The surface this binder covered on its target, a YopX protein domain-containing protein, was made mostly of loops, with small contributions from strand and helix. It was rich in aspartate and glutamate, with a pair of phenylalanines and an isoleucine among the acids.

The target sequence: MEDRHLYRGKRTLTDNMWVYWDGFSGVQPNTVIEEETICQCTGLKDKNGKLIWENDILSGHIDDEFPEDETRKRVVWHENGWCTNEPGCDDYEALDDFDSENFEVIGNMIDNPELLEV

The starting design, a 70-residue minibinder: MLEEIRKLLKEFQETASAESIKGAFYIHRQIIKNDDKAKKEGDKEGKEYLEEKVEILAEQLIELIKENSN

Folding the sequences together gives this model.
């Protein structure tokens, strides 16, 4: 949870450049961020130790007996907490240590929206 | 219990519609997640709650399979 004050967003003049800042220091001078790309750090890490951000896409297999059942889901704030949501599903599930142990970040909805179209 | 559910799912995959299989796997993932949480829960009442949830989910999965196996 120590990283929940961290943010990132796309600089307006470079479509692929993420800029990172914290809630206390803010964005560096002369940097304009595309507001719609601003993501907050959730404070959790995936199974490989990579930080999980708002709009990240997580992928995992819940049961090794069914490798064909790959689950992909997006990270989103819902009601009172960070949640995950699967494509076409109305349910939101709390993002927690189960996700940290079993899922990995494979992209995000800003750079890689196509990863959830399957 | 998990072994029995896995067996039922493998058999169900052979004949079920894509929509039915998707629904069954969704419930299966909830079973696995909640069973894992129950095993890690240190509070007695919390553990019993999670174990009951797993049992209810297992019953729902079995009923879904039963209703869609013809």
């Amino acid at each position: 949870m120590e990283d929940r004050h961290l943010y990132r967003g796309k600089r307006t003049l470079t479509d692929n450049m993420w800029v990172y800042w914290d809630g206390f220091s803010g964005v560096q001078p002369n940097t304009v961020i595309e507001e719609e790309t601003i993501c907050q750090c959730t404070g959790l890490k995936d199974k490989n130790g990579k930080l999980i951000w708002e709009n990240d896409i997580l992928s995992g297999h819940i049961d090794d007996e069914f490798p064909e059942d790959e689950t992909r889901k997006r990270v989103v704030w819902h009601e009172n907490g960070w949640c995950t949501n699967e494509p076409g599903c109305d349910d939101y599930e709390a993002l927690d240590d189960f996700d940290s142990e079993n899922f990995e970040v494979i992209g995000n909805m800003i750079d890689n929206p196509e990863l959830l179209e399957v | 219990m998990l072994e029995e559910i896995r067996k039922l799912l493998k058999e169900f995959q052979e004949t079920a519609s894509a929509e039915s299989i998707k629904g069954a796997f969704y419930i299966h993932r909830q079973i696995i997640k909640n069973d894992d949480k129950a095993k890690k829960e240190g509070d007695k009442e919390g553990k019993e709650y999670l174990e009951e949830k797993v049992e209810i989910l297992a019953e729902q999965l079995i009923e879904l399979i039963k209703e869609n196996s013809n």

The binder's first helix lay against the target's Glu65 and Phe66, while its second ran across the site toward the target's Phe98 and Glu101. Below, residues numbered up to 40 belong to the binder and those from 62 onward to the target. All structures and binding outcomes were computational estimates, and none was measured.

Round 1 altered the binder by Lys40Asn, on the second helix, where the lysine had formed a salt bridge with the target's Glu101. The predicted grip stayed about as it was, and the starting design was retained. Asn40 found no lasting partner, suggesting that this peripheral bridge contributed little.

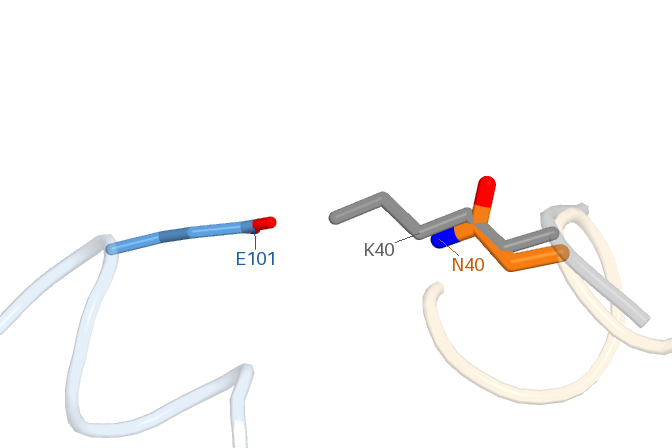
Lys40Asn beside Glu101, with the old side chain gray, the new one orange and target residues blue. Throughout, dashed lines are the polar contacts of just the one model drawn; the text goes by what most predictions agree on, which may be fewer bonds.

Round 2 combined Ser20Gly, Phe25Arg, His28Tyr and Gln30Glu on the second helix. Ser20 had no steady contact, Phe25 lay against the target's Phe66 and Asp69, His28 touched Phe66 and hydrogen-bonded to Asp63, and Gln30 hydrogen-bonded to Glu93. This form was predicted to perform far worse than the starting design, and could not be placed reliably on the target. Glu30 may have been repelled by Glu93, but no single mutation could be blamed.

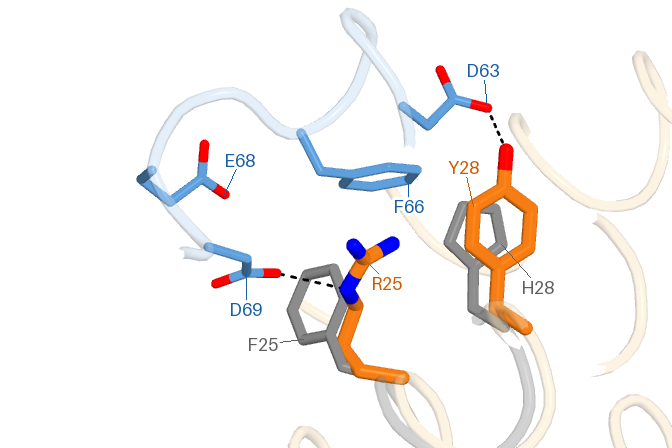
Phe25Arg and His28Tyr near the target's Asp63, Phe66, Glu68 and Asp69.

Round 3 brought Gln30Tyr, Lys33Tyr, Lys37Gln and Lys40Asn. Besides Gln30's hydrogen bond, these positions had supplied salt bridges to the target's Glu93, Asp96 and Glu101, and Lys33 had touched Phe98. Predicted association was strongly disfavored relative to the starting design. No dependable binding arrangement emerged, plausibly because so much positive charge had been stripped from a helix facing acids.

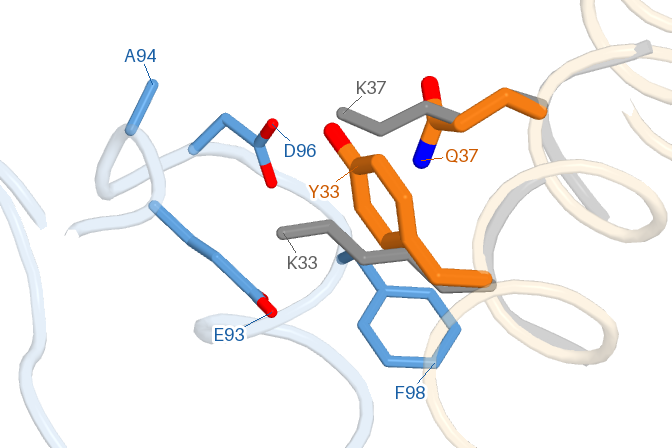
Lys33Tyr and Lys37Gln, laid onto the earlier design's pose, near the target's Glu93, Asp96 and Phe98.

Round 4 tried Phe25Val, replacing the ring that rested on the target's Phe66 and Asp69. The modelled grip loosened, and the starting design stayed. Val25 reached only Asp69, the binder's Arg29 traded its bridge with Asp69 for one with Glu93, and Gln13 lost a hydrogen bond to Glu68. Valine probably gave up surface while offering the nearby acids nothing in return.

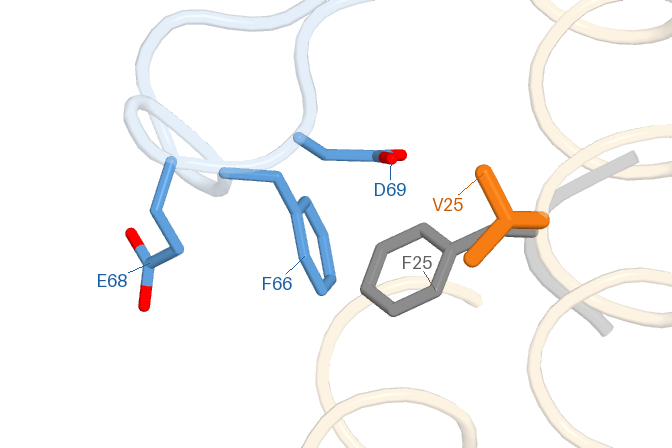
Phe25Val near the target's Phe66, Glu68 and Asp69.

Round 5 paired Phe25Arg, at that same ring, with Asp36Leu, whose aspartate had touched the target's Phe98 while sitting close to the like-charged Glu101. This form was predicted to outperform the starting design and became the best design so far. Arg25 touched Asp69, while Leu36 and now Lys37 lay against Phe98. Both mutations made the binder more positive, and leucine likely suited the aromatic ring, but their contributions were not separated.

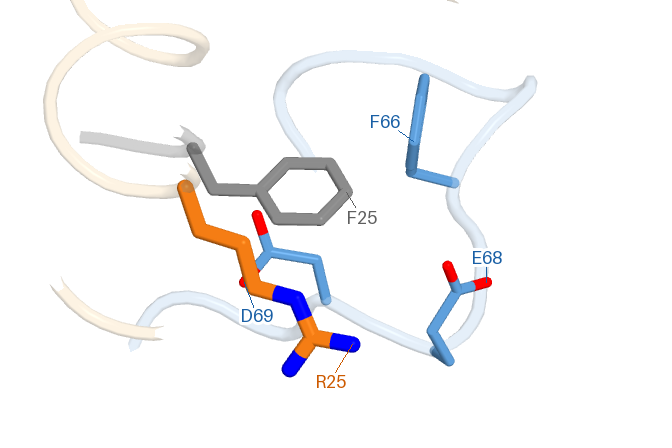
Phe25Arg near the target's Phe66, Glu68 and Asp69.

Round 6 introduced Arg6Ala, Tyr26Asn, His28Phe and Leu36Asp. On the first helix, Arg6 had bridged to the target's Asp63 and touched Glu65 and Phe66. On the second, Tyr26 had rested on Glu86 and Cys89 and hydrogen-bonded to Asp91, His28 had bonded to Asp63, and Leu36 had touched Phe98. Computed association was heavily disfavored relative to the best design so far. Despite some new contacts elsewhere, these polar links vanished, as did those from Gln30 and Lys33 to Glu93, and Asp36 again faced Glu101. The damage was probably cumulative.

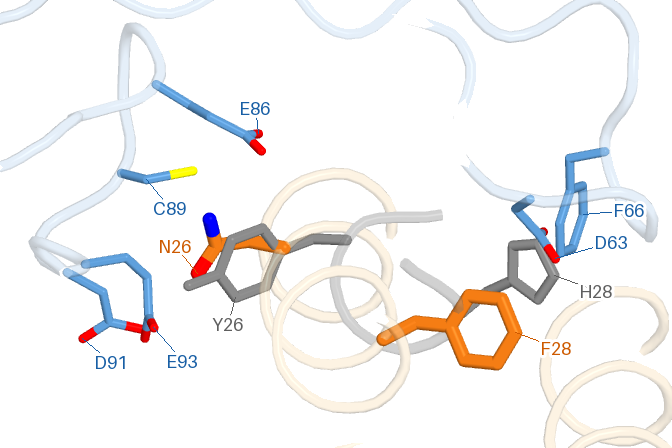
Tyr26Asn and His28Phe among the target's Asp63, Phe66, Glu86, Cys89 and Asp91.

Round 7 changed only Tyr26Ile, removing the tyrosine that spanned the target's Glu86, Cys89 and Asp91. The predicted grip weakened, so the mutation was dropped. Ile26 retained only Cys89, and Gln13 lost its bond to Glu68. Isoleucine apparently lacked both the reach and the hydroxyl to engage this loop.

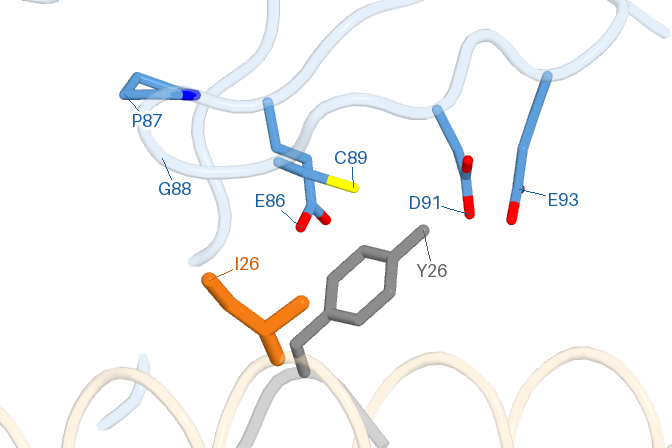
Tyr26Ile near the target's Glu86, Cys89 and Asp91.

Round 8 combined Tyr26Phe with Lys40Ser, altering the residues that bonded to the target's Asp91 and Glu101. In prediction, this form did worse than the best design so far. Phe26 merely grazed Glu86, Asp91 and Glu93, and Ser40 had no steady partner. Since losing Lys40 had mattered little in round 1, the missing hydroxyl was the likelier cause, though it was not isolated.

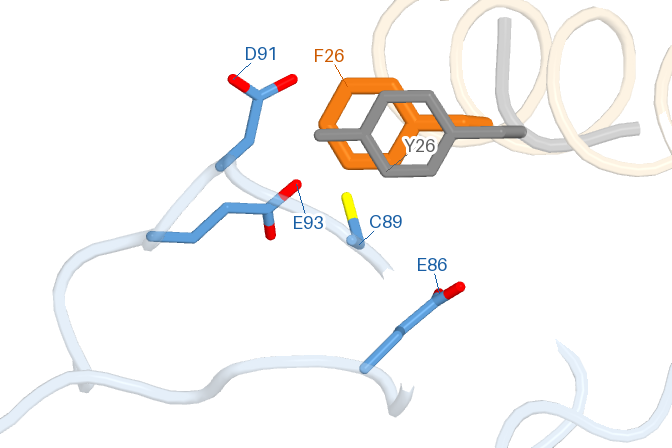
Tyr26Phe near the target's Glu86, Asp91 and Glu93.

Round 9 tested Glu3Leu, at a first-helix position without steady target contact, and Ile32Ala, where the second helix lay against the target's Ile62 and Asp63. Modelled association was disfavored relative to the best design so far. Leu3 stayed unengaged, Ala32 scarcely reached the target, and Gln13 lost Phe66 and Glu68. Shrinking residue 32 probably left the hydrophobic Ile62 poorly covered.

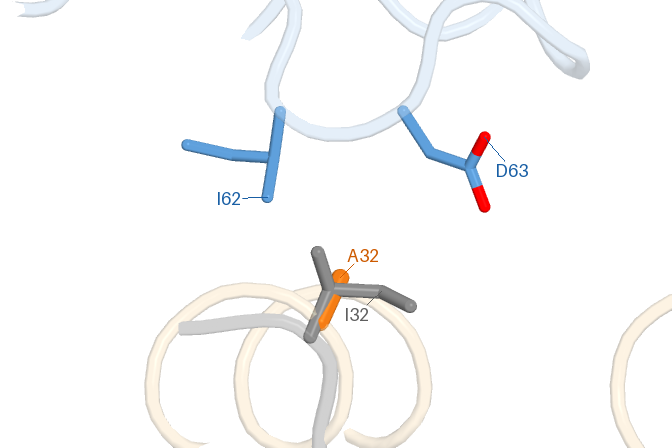
Ile32Ala beside the target's Ile62 and Asp63.

Round 10 made Gln13Ile on the first helix, where glutamine had touched the target's Phe66 and hydrogen-bonded to Glu68. The predicted grip tightened, making this the best design so far. Ile13 kept Phe66, and the binder's Arg25 came to rest against Glu68. A nonpolar neighbor may have suited the ring better, and the lost hydrogen bond appeared dispensable.

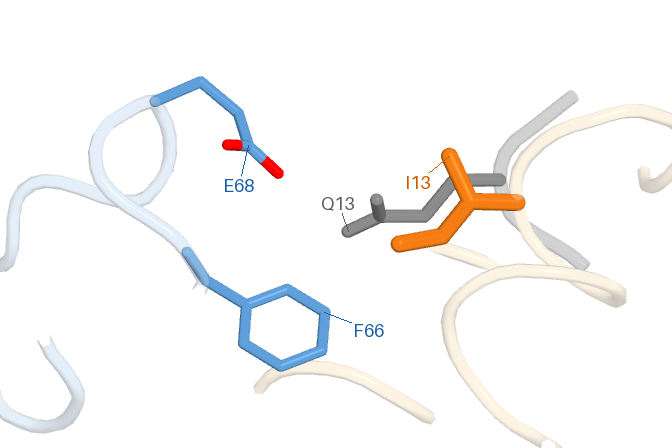
Gln13Ile near the target's Phe66 and Glu68.

Round 11 tried Leu36Phe, enlarging the side chain that lay on the target's Phe98. This form was computed to perform worse than the best design so far. Phe36 touched both Phe98 and Glu101, but Tyr26 came away from Glu86 and Cys89, and Arg29 no longer rested on Asp69. The extra bulk may have shifted the whole helix.

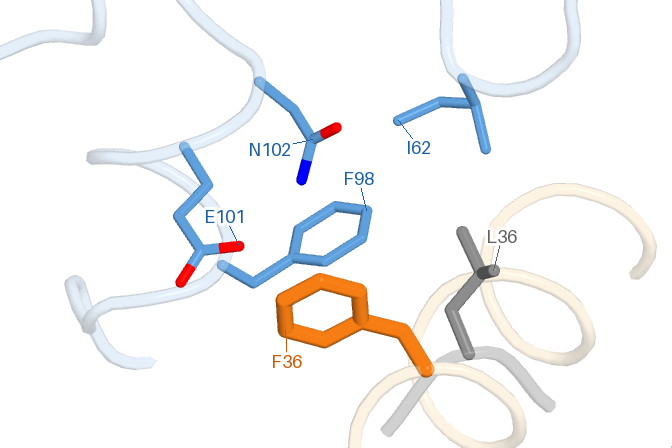
Leu36Phe near the target's Phe98 and Glu101.

Round 12 introduced Leu9Gln, at a first-helix leucine touching the target's Phe66. Predicted association was less favorable than for the best design so far. Gln9 still met Phe66, and Arg6 even gained a bridge to Glu65, so the contacts did not explain the decline. A polar amide may simply have been a poorer partner for the ring.

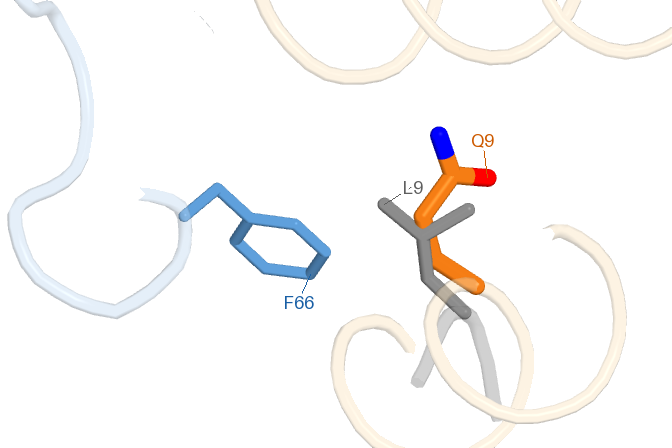
Leu9Gln beside the target's Phe66.

Round 13 combined Arg6Tyr and His28Gln, at residues that had each bonded to the target's Asp63 and touched Phe66. The modelled grip loosened greatly, and neither was kept. Tyr6 offered Asp63 a hydrogen bond in place of the salt bridge, and Gln28 only brushed it. Farther along, Ile32 lost Ile62 and Leu36 lost Phe98, suggesting that the hold on Asp63 had helped seat the second helix.

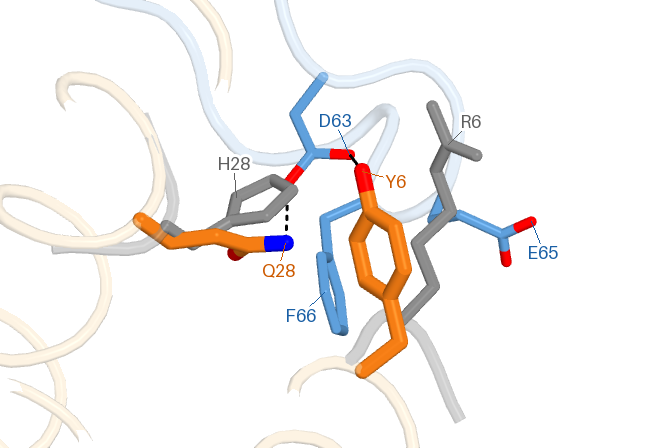
Arg6Tyr and His28Gln around the target's Asp63, Glu65 and Phe66.

Round 14 made Lys10Arg on the first helix, where lysine had bridged to the target's Glu65 and touched Phe66. Predicted performance was on a par with the best design so far, which stayed unchanged. Arg10 reproduced both interactions, although Ile13 slipped off Phe66. Either long, positive side chain seemed adequate.

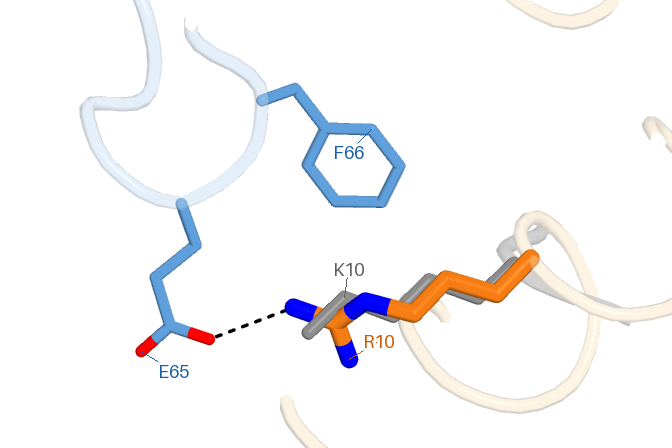
Lys10Arg near the target's Glu65 and Phe66.

Round 15 joined Leu2Ile, Lys10Arg, Arg29Lys and Gln30Lys. Leu2 had no steady contact, Lys10 bridged to the target's Glu65, and Gln30 hydrogen-bonded to Glu93. Arg29 touched Ile62, hydrogen-bonded to Thr71 and bridged to Asp69 and Glu86. Association was predicted to be favored, and this variant became the best design so far. Lys30 bridged to both Asp91 and Glu93, Arg10 added a hydrogen bond to the backbone of Glu65, and Lys29 kept its partners but lost the bridge to Asp69. Ile2 was unengaged, and Ile13 left Phe66. The new charge at position 30 was a plausible source of the gain, but was never tested alone.

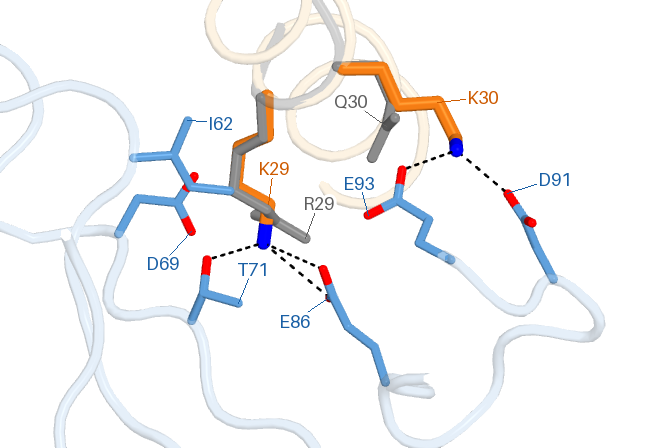
Arg29Lys and Gln30Lys among the target's Asp69, Thr71, Glu86, Asp91 and Glu93.

Round 16 tested Lys33Tyr by itself. The lysine had bridged to the target's Glu93 and touched Phe98, while lying near the like-charged Lys73. The computed grip weakened sharply, and the mutation was discarded. Tyr33 lay against Ile62, Glu93 and Phe98, but this wider contact apparently could not replace the salt bridge.

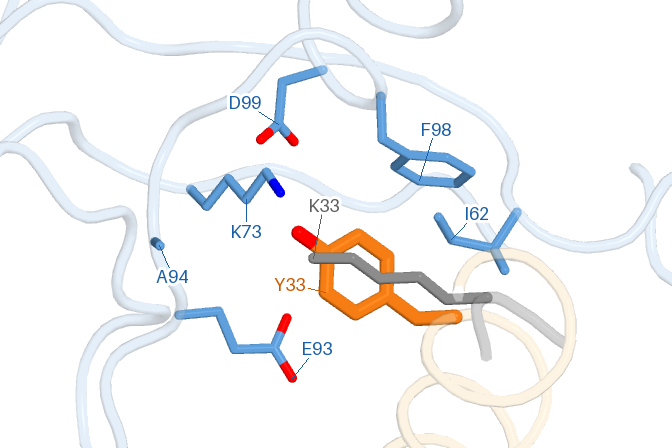
Lys33Tyr among the target's Ile62, Lys73, Glu93 and Phe98.

Round 17 applied Arg10Lys, Lys29Arg, Lys30Leu and Leu36Tyr. Arg10 had held the target's Glu65, Lys29 had bridged to Glu86, Lys30 to Asp91 and Glu93, and Leu36 had rested on Phe98. This form was predicted to fare far worse than the best design so far. Lys10 and Arg29 resumed their earlier contacts, Leu30 merely leaned on Glu93, and Tyr36 touched Phe98 and hydrogen-bonded to Glu101. Since the reversions restored residues tolerated before, lost charge at 30 and added bulk at 36 were the likelier causes.

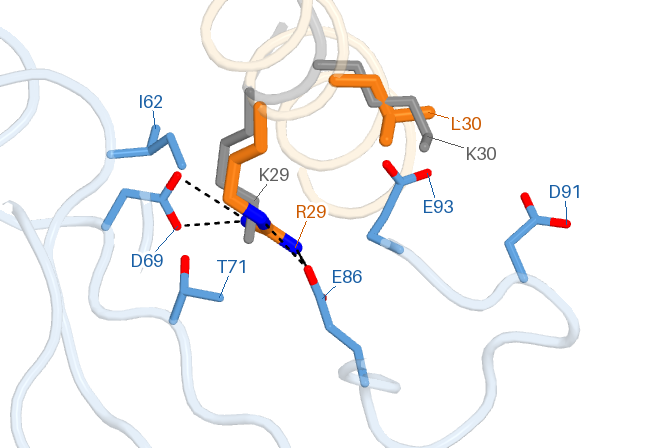
Lys29Arg and Lys30Leu among the target's Asp69, Thr71, Glu86, Asp91 and Glu93.

Round 18 paired Lys30His with Lys33Phe, replacing both lysines that bridged to the target's Glu93. Predicted association was strongly disfavored relative to the best design so far, and the binder's position became uncertain. Histidine is mostly uncharged at neutral pH and phenylalanine is nonpolar, so this acidic patch probably lost its counter-charge.

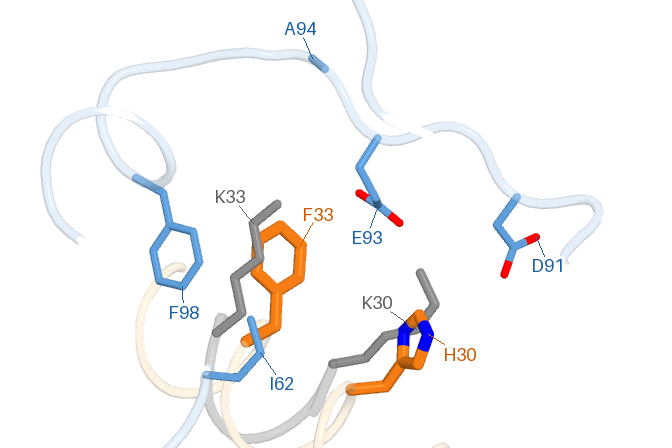
Lys30His and Lys33Phe near the target's Asp91, Glu93 and Phe98.

The best design overall came from round 15 and carried Leu2Ile, Lys10Arg, Gln13Ile, Phe25Arg, Arg29Lys, Gln30Lys and Asp36Leu. It was predicted to bind far better than the start, with a confidently modelled interface in which Arg25 also bridged to the target's Glu68.

The final sequence: MIEEIRKLLREFIETASAESIKGARYIHKKIIKNDLKAKKEGDKEGKEYLEEKVEILAEQLIELIKENSN

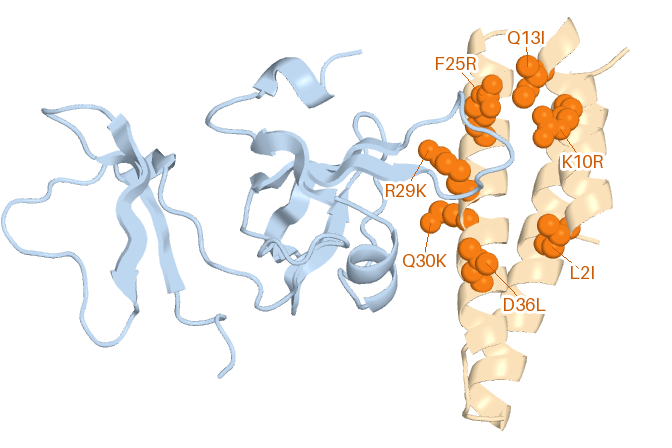
The whole final complex, with the target pale blue, the binder pale orange and side chains differing from the start shown as orange spheres.

The predictions favored a binder that met this target's acids with long, positive side chains. The clearest case was Lys33, facing the target's Glu93. The favored design also set Lys30 against Asp91 and Glu93, Arg25 against Glu68 and Lys37 against Asp96, with lysine or arginine serving at 10 for Glu65 and at 29 for Glu86. Tyrosine was preferred at 26, where its hydroxyl could reach Asp91, and Arg6 and His28 appeared worth keeping together around Asp63.

Between those charges, the predictions favored medium-sized aliphatic residues: Leu9 on the target's Phe66 with Ile13 nearby, Ile32 on Ile62 and Leu36 on Phe98. The peripheral Lys40 seemed optional. The changes to avoid, by these predictions, were adding acids opposite the target's own, trading the lysines at 30 and 33 for neutral side chains, making position 9 polar, shrinking 26 or 32, and putting an aromatic ring at 36.